Mutating a minibinder against a PHLOEM PROTEIN 2-LIKE A9-like protein

The target is the PHLOEM PROTEIN 2-LIKE A9-like protein from Magnoliidae.

Target sequence: MASQSHQKGSRDFGKTIIQITGPDGNGFKIKPKALDIIWGGDPRYWKVPDSDDGPAELLQVCWLEVSGWLELSKLAADKTYKVSFKVSMKPDAFGWSGSPVYLMAKVGGNKFIWKSANISGKPPGEEFIIPEDLKFTVKAADLITGDAKLNFGLYEIWRGRWKGGLVIHEVEISPVPGTTP

Starting minibinder: MTIEELVAKVRKMVEESPDNKAEGAKMLVRFMRKHHVDQEEAYILSLELRDESSDEDVADVMQEP

The two are predicted to dock like this:
């Protein structure tokens, strides 16, 4: 019997991974159903969506890990992007004081880029973006490598305390205005 | 043992074999939880080792404080 402790992302272009066309080029929205969520298959810890466009709600965990990926071929060479999570906090959110979360991006075989974010003290129910500035640039050489993915993630695995009330609405990968092409 | 000594030990373990990445990540996280240590190098190393290991190597650990 296979483990059902975790959610393995269900990636479906047009449904859980949505291309967004804009004046600065193409971006993407990645819905929670397409994300890999540690403990996401266990209703004691997460309430994950059955639908393609629903949020993932953290009930409680000690080990917060949410990750995903996008084919680099979906992005333009020599262009800078920003990756971020759109989230909100439930009124009963707990365990976040003094505990920043970490956001990661990795372009192909390049080194990891990390930013931290504080999510405590946010008005309940109000959506906000984390982190403020996690940028990466896709180089033409990155598109030739055998590991041609953007990998990204949201982590808080180090405090060893229960935390909950985080709601993940989507991940957005967007071109940074004013960068060529 | 200090967190700095553990980081050095974990780096050596991983250098000796890539198969030690998952265990190294878990050692760092367990130590930081037990001793309430807040050190950025250990955070980053544990993330790197976790990302370089499979979910099956690390899955089902550490829902305990």
């Amino acid at each position: 019997m296979a483990s059902q402790s975790h959610q393995k992302g269900s990636r479906d272009f047009g449904k859980t991974i949505i291309q967004i066309t804009g004046p600065d080029g193409n971006g993407f929205k990645i819905k929670p159903k397409a994300l890999d969520i540690i403990w996401g298959g266990d209703p004691r810890y997460w309430k994950v969506p059955d639908s393609d466009d629903g949020p993932a709600e953290l009930l409680q965990v000690c080990w917060l890990e949410v990750s995903g990926w996008l084919e680099l071929s979906k992005l333009a060479a020599d262009k800078t992007y920003k990756v971020s999570f759109k989230v909100s906090m439930k009124p009963d959110a707990f365990g976040w004081s003094g505990s920043p979360v970490y956001l990661m991006a990795k372009v192909g075989g390049n080194k990891f880029i990390w930013k931290s974010a504080n999510i405590s003290g946010k008005p309940p129910g109000e959506e906000f973006i984390i982190p403020e500035d996690l940028k990466f640039t896709v180089k033409a050489a990155d598109l030739i490598t055998g590991d041609a993915k953007l990998n990204f993630g949201l982590y808080e695995i180090w405090r060893g305390r229960w935390k909950g009330g985080l709601v993940i609405h989507e991940v957005e990968i967007s071109p940074v205005p004013g960068t060529t092409p | 043992m200090t967190i700095e000594e553990l980081v050095a030990k974990v780096r050596k373990m991983v250098e000796e074999s890539p198969d030690n990445k998952a265990e190294g990540a878990k050692m760092l996280v367990r130590f930081m939880r037990k001793h309430h240590v807040d050190q950025e190098e250990a955070y980053i190393l544990s993330l790197e080792l976790r990302d370089e290991s499979s979910d099956e190597d690390v899955a089902d650990v550490m829902q305990e404080p």

All structures and binding changes here are computed predictions, not laboratory measurements.

Trial 1. The sequence containing E48M and R50I, both in helix 3, is predicted to bind the target far more loosely. In the starting design, our template, binder E48 rests against target F112, and binder R50 forms a salt bridge with target E65. Isoleucine cannot keep that charge pair, but the variant has no reliable placement, and the two mutations cannot be judged separately.

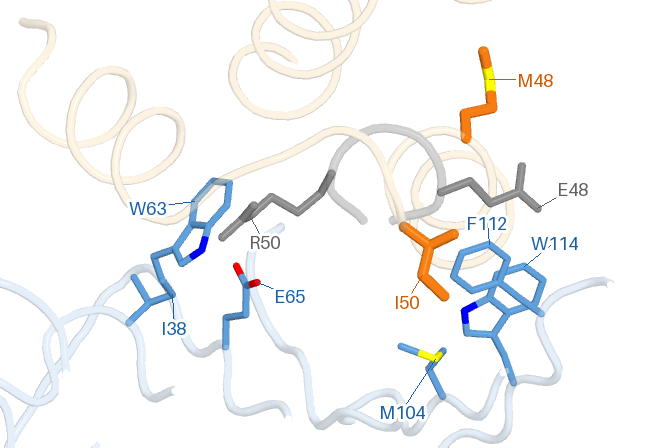
E48M and R50I overlaid on the template's pose, with old side chains gray, new ones orange, and target residues, including E65 and F112, blue. Only one of the repeated predictions is pictured each time, with dashes for its possible hydrogen bonds; some don't hold up in repeat predictions, and the text doesn't count them.

Trial 2. Once V29E is introduced into helix 2, the predicted interaction weakens. Binder V29 lies against target W63 and I157. The variant's pose is uncertain, but a likely explanation is the cost of stripping water from a charged group beside these nonpolar side chains. The template keeps valine.

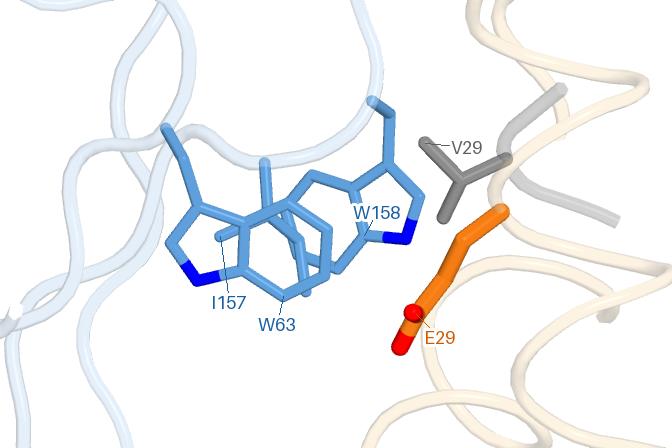
V29E with target W63, I157 and W158.

Trial 3. The computed binding call for R33V with A59Q is a loss. Binder R33, in helix 2, hydrogen-bonds to the backbone of target I157 and touches target G160, while binder A59, in helix 4, has no consistent partner. That makes the missing arginine the likelier cause, although the variant cannot be placed with confidence. Neither mutation is kept.

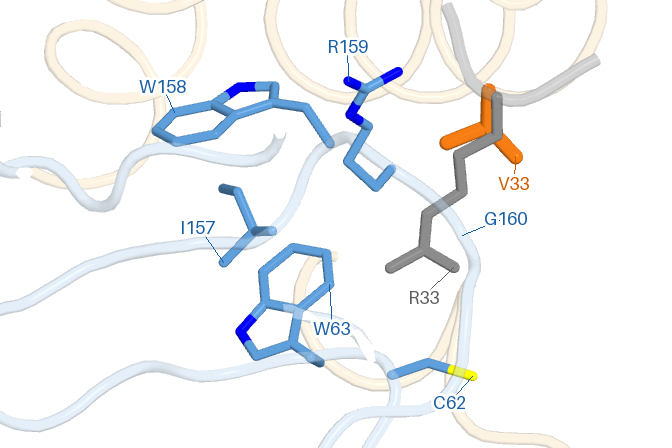
R33V with target I157, W158, R159 and G160.

Trial 4. In short, the prediction for E48V is much worse. Valine might seem a natural partner for target F112, which the original glutamate touches, yet no dependable pose emerges. Valine is shorter, uncharged and less suited to a helix, and any of these could matter. The template is unchanged.

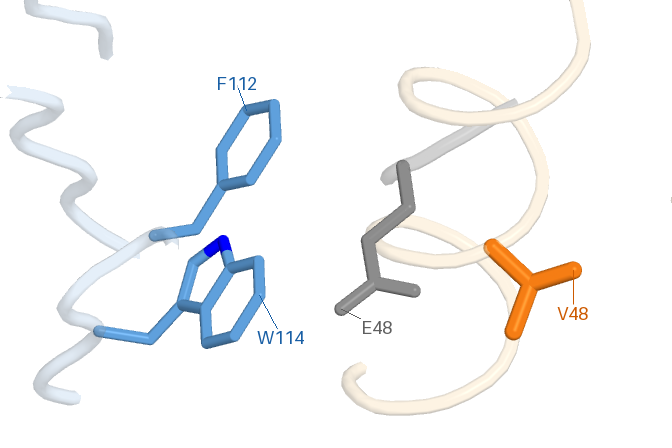
E48V overlaid on the template's pose, beside target F112 and W114.

Trial 5. The sequence containing V29Y is predicted to bind more loosely. Tyrosine keeps valine's contact with target W63 but not with target I157. The binder shifts, and its S46 and L47 lose their hold on target W158, although its D38 and Y43 find new contacts. The ring is probably too bulky for this site, and valine stays.

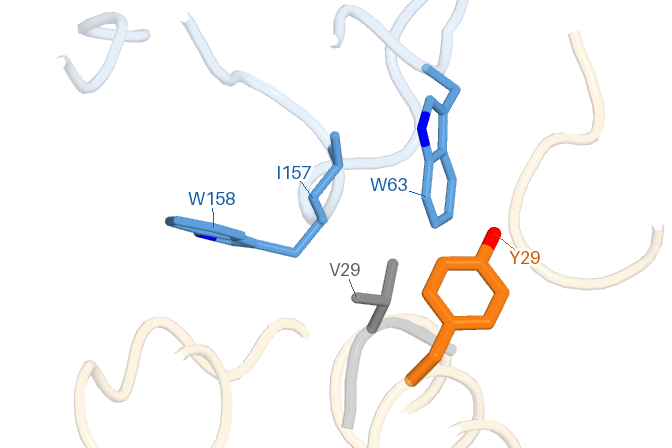
V29Y with target W63, I157 and W158.

Trial 6. Once R50Q and D55I are introduced, the modelled interaction weakens. Binder Q50 lies against target W63 and no longer pairs with target E65. Binder I55, in helix 4, reaches target I38, and binder E52 gains a salt bridge to target K8. These additions apparently do not repay the lost charge pair, though neither mutation is tested alone. Both are dropped.

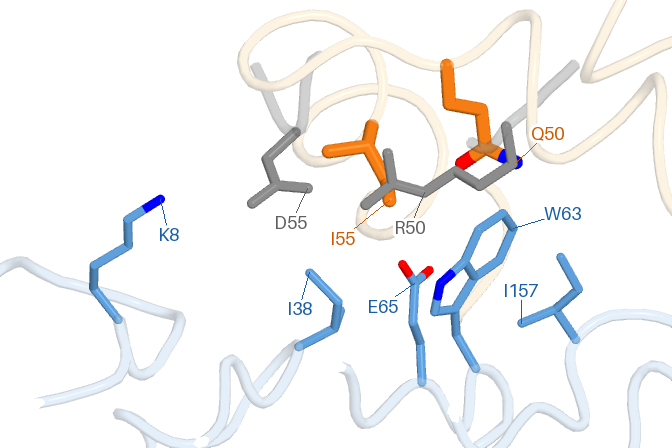
R50Q and D55I with target K8, I38, W63 and E65.

Trial 7. The computed binding call for E48H is a large loss. A histidine ring could in principle stack on target F112, the glutamate's neighbour, but the variant has no trustworthy pose. Together with E48V, this suggests that glutamate supplies something beyond packing, and it remains in the template.

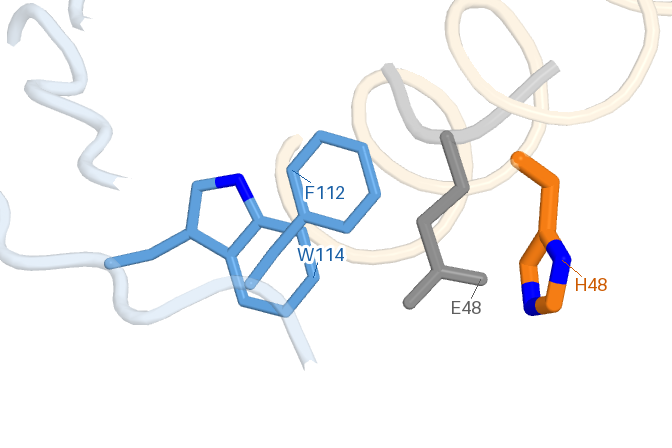
E48H overlaid on the template's pose, beside target F112 and W114.

Trial 8. Summed up, I44G with L47E is predicted to be far worse. In helix 3 of the template, I44 covers target W114, and L47 meets target Y155 and W158. Glycine removes a side chain and tends to loosen helices, while glutamate brings charge to an aromatic surface. Either could explain why no convincing pose remains, and neither is kept.

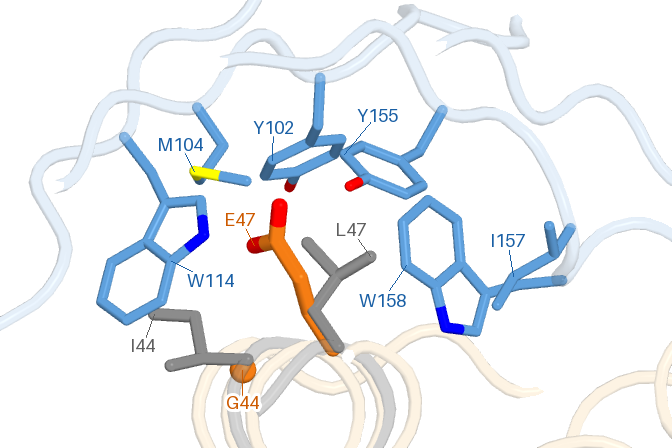
I44G and L47E overlaid on the template's pose, with target W114, Y155 and W158.

Trial 9. The sequence containing D51F, in helix 3, is predicted to bind more tightly. Aspartate touches only target F112, whereas phenylalanine also reaches target K106 and N151. Elsewhere, binder A59 gains contact with target I38. The new ring plausibly buries more surface and spares a charge from sitting against an aromatic neighbour. D51F enters the template.

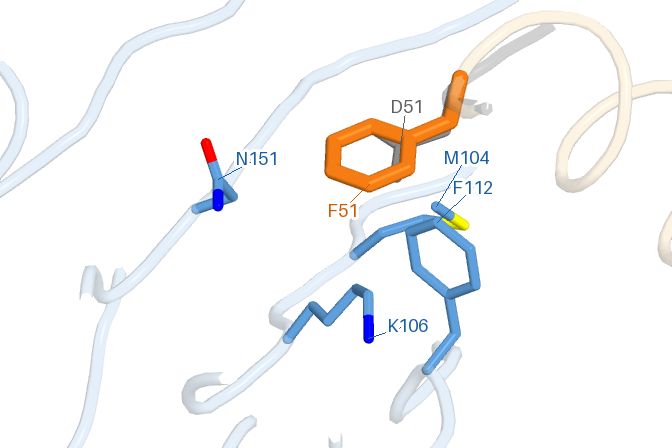
D51F with target K106, F112 and N151.

Trial 10. Once Y43K and M62F are introduced, the predicted interaction strengthens. In helix 3, lysine lies against target Y102 and W158, as tyrosine does. In helix 4, phenylalanine takes over methionine's contact with target W63. Aromatic rings can attract both a positive charge and another ring, so either mutation could help, but the unchanged partners do not tell us which. Both are carried forward.

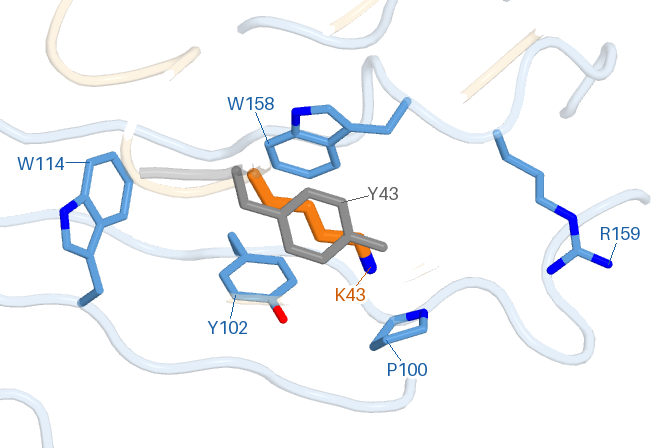
Y43K with target Y102 and W158.

Trial 11. The computed binding call for A59E is a gain. Alanine sits against target W63, while glutamate only grazes target H6, which explains little. The benefit may come from an adjustment of helix 4: binder V61 replaces V58 against target W63, and binder F62 now reaches target H6 and I38. A59E joins the template.

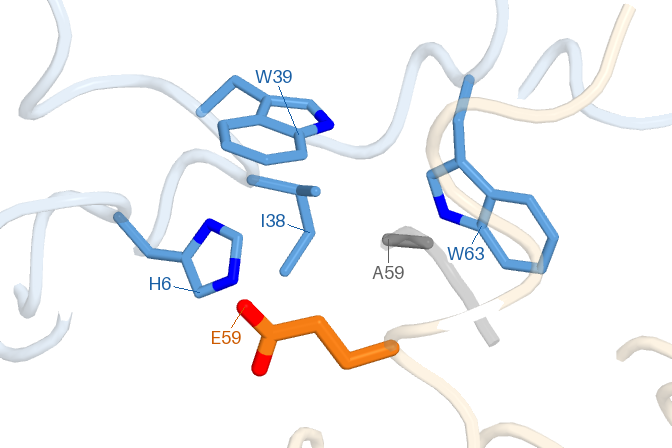
A59E with target H6, I38, W39 and W63.

Trial 12. In a word, the prediction for R33F with E48L is worse. Binder F33 lies along target I157, W158 and G160 but lacks arginine's hydrogen bond, and binder L48 still touches target F112. The binder shifts, and its F62 leaves target H6 and I38. Both mutations trade charge for nonpolar surface, and either may be responsible. The template stands.

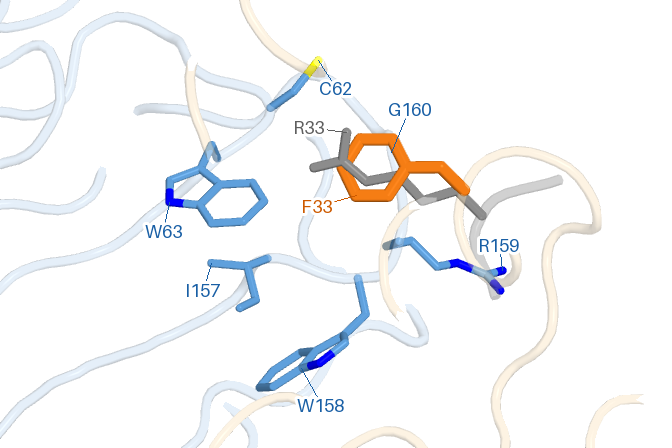
R33F with target I157, W158 and G160.

Trial 13. The sequence containing K43M is expected to bind more loosely. Methionine meets the same target residues as lysine, Y102 and W158, which suggests that the positive charge helps beside these rings. The effect could also be indirect, since binder F62 loses target H6, I38 and W39. Binder D38 gains a salt bridge to target R159, but lysine still ranks higher and stays.

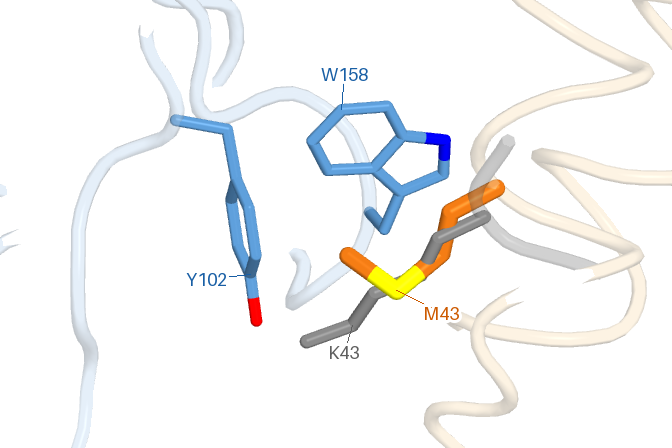
K43M with target Y102 and W158.

Trial 14. Once R33G is introduced, the modelled interaction weakens greatly. Arginine's hydrogen bond to target I157 and its packing against target W158 and G160 give way to a main-chain hydrogen bond with W158. Binder F62 also parts from target H6, I38 and W63. Removing the side chain probably frees an anchor and may destabilize helix 2, so arginine is retained.

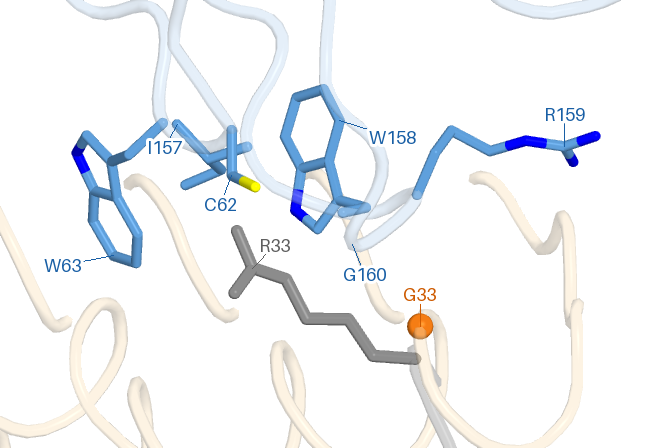
R33G with target I157, W158 and G160.

Trial 15. The computed binding call for R33I is a loss. Isoleucine preserves the packing against target W158 and G160 but gives up the hydrogen bond to the backbone of target I157. With no contact changes elsewhere, this is the cleanest sign that arginine's polar tip matters. The template does not change.

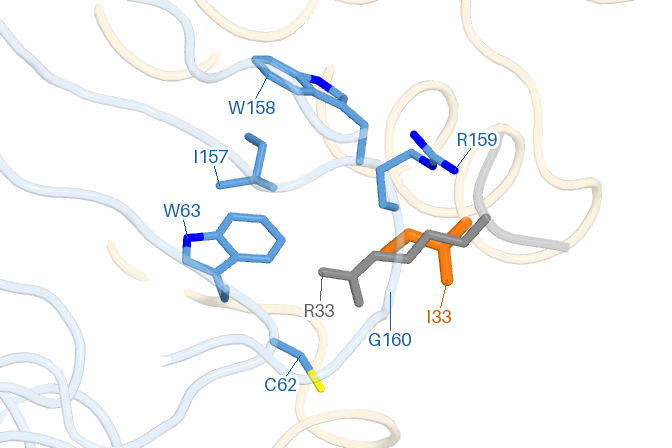
R33I with target I157, W158 and G160.

Trial 16. Put briefly, R33P with I44L is predicted to be worse. Proline keeps only the contact with target W158, while leucine adds target Y102 and F112 to the existing W114 contact. The pose moves, and binder F51 loses target F112. Proline is the likelier culprit, since it strains helices and lacks arginine's hydrogen bond, but I44L is not tested alone. Neither is adopted.

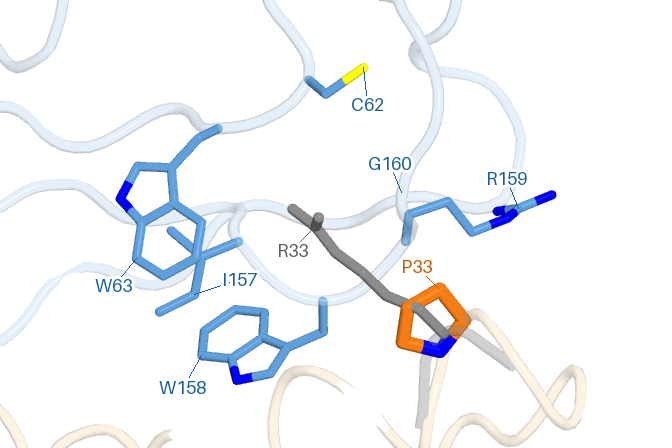
R33P with target I157, W158 and G160.

Trial 17. The sequence containing E48L alone is predicted to bind more loosely. Leucine touches target F112 just as glutamate does, but binder V61 leaves target W63, and binder F62 leaves target H6 and I38. Leucine suits helices, so poor helix formation cannot explain every loss at this position. Charge may matter, though the contacts do not show how. Glutamate stays.

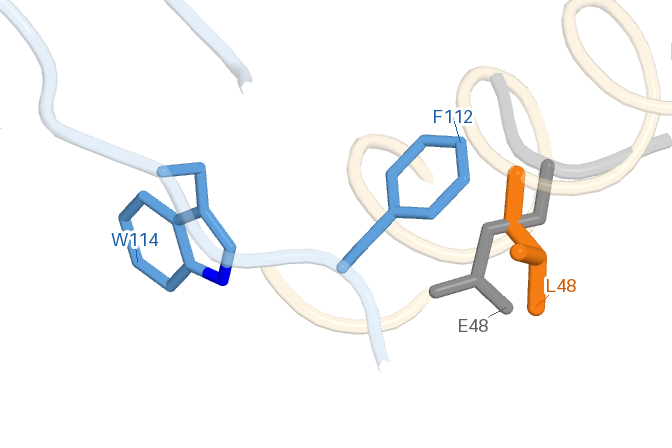
E48L with target F112 and W114.

Trial 18. Once Q39D and F62E are introduced, the predicted interaction weakens. Binder position 39, in a loop, has no stable target contact before or after. Binder F62 nestles among target H6, I38, W39 and W63, whereas glutamate only brushes target C62 and W63. Binder V61 takes over some of that packing, but losing the ring is the probable cause. Neither mutation is kept.

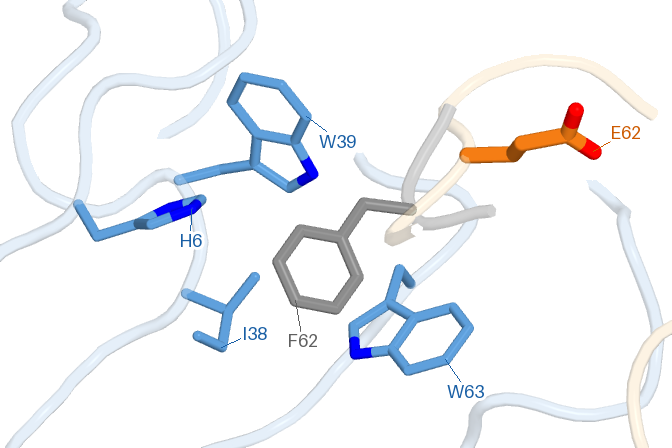
F62E with target H6, I38, W39 and W63.

The best design is the template from trial 11, carrying Y43K, D51F, A59E and M62F. It is predicted to bind far better than the starting design, and its interface is modelled with confidence.

Final sequence: MTIEELVAKVRKMVEESPDNKAEGAKMLVRFMRKHHVDQEEAKILSLELRFESSDEDVEDVFQEP

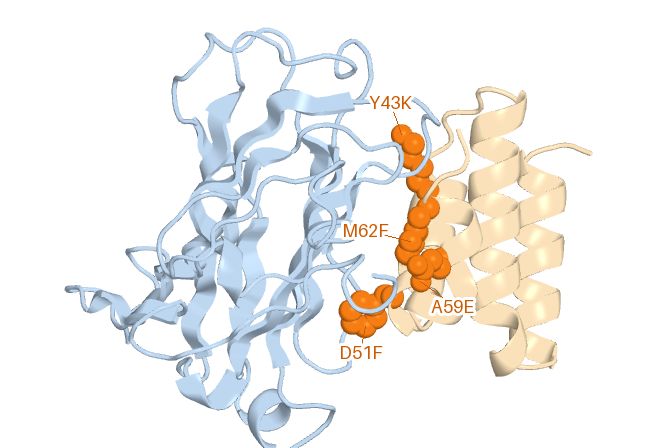
The final complex, with the target pale blue, the binder pale orange, and the side chains changed by Y43K, D51F, A59E and M62F as orange spheres.

The predictions favor a binder that covers the target's aromatic residues while keeping specific polar contacts. In helix 2, they favor compact, nonpolar V29 against target W63 and I157, and the long, hydrogen-bonding R33 at the backbone of target I157. In helix 3, they favor positive K43 beside target Y102 and W158, acidic E48 beside target F112, positive R50 paired with target E65, and aromatic F51 against target K106, F112 and N151.

Nonpolar binder residues I44 and L47 cover target W114, Y155 and W158, and binder M32 and S46, never varied, also engage W158. In helix 4, the predictions favor aromatic F62 among target H6, I38, W39 and W63, apparently helped by binder E59. The evidence for binder positions 44, 47, 50 and 62 comes only from paired mutations and is less certain.

The predictions argue against acidic side chains at binder position 29 and probably at 47 and 62, a large ring at 29, and glycine or proline at helical contact sites. They also warn against assuming that a nonpolar side chain improves on a charged one: every tested variant that replaces binder R33, K43, E48 or R50 is predicted to bind less well.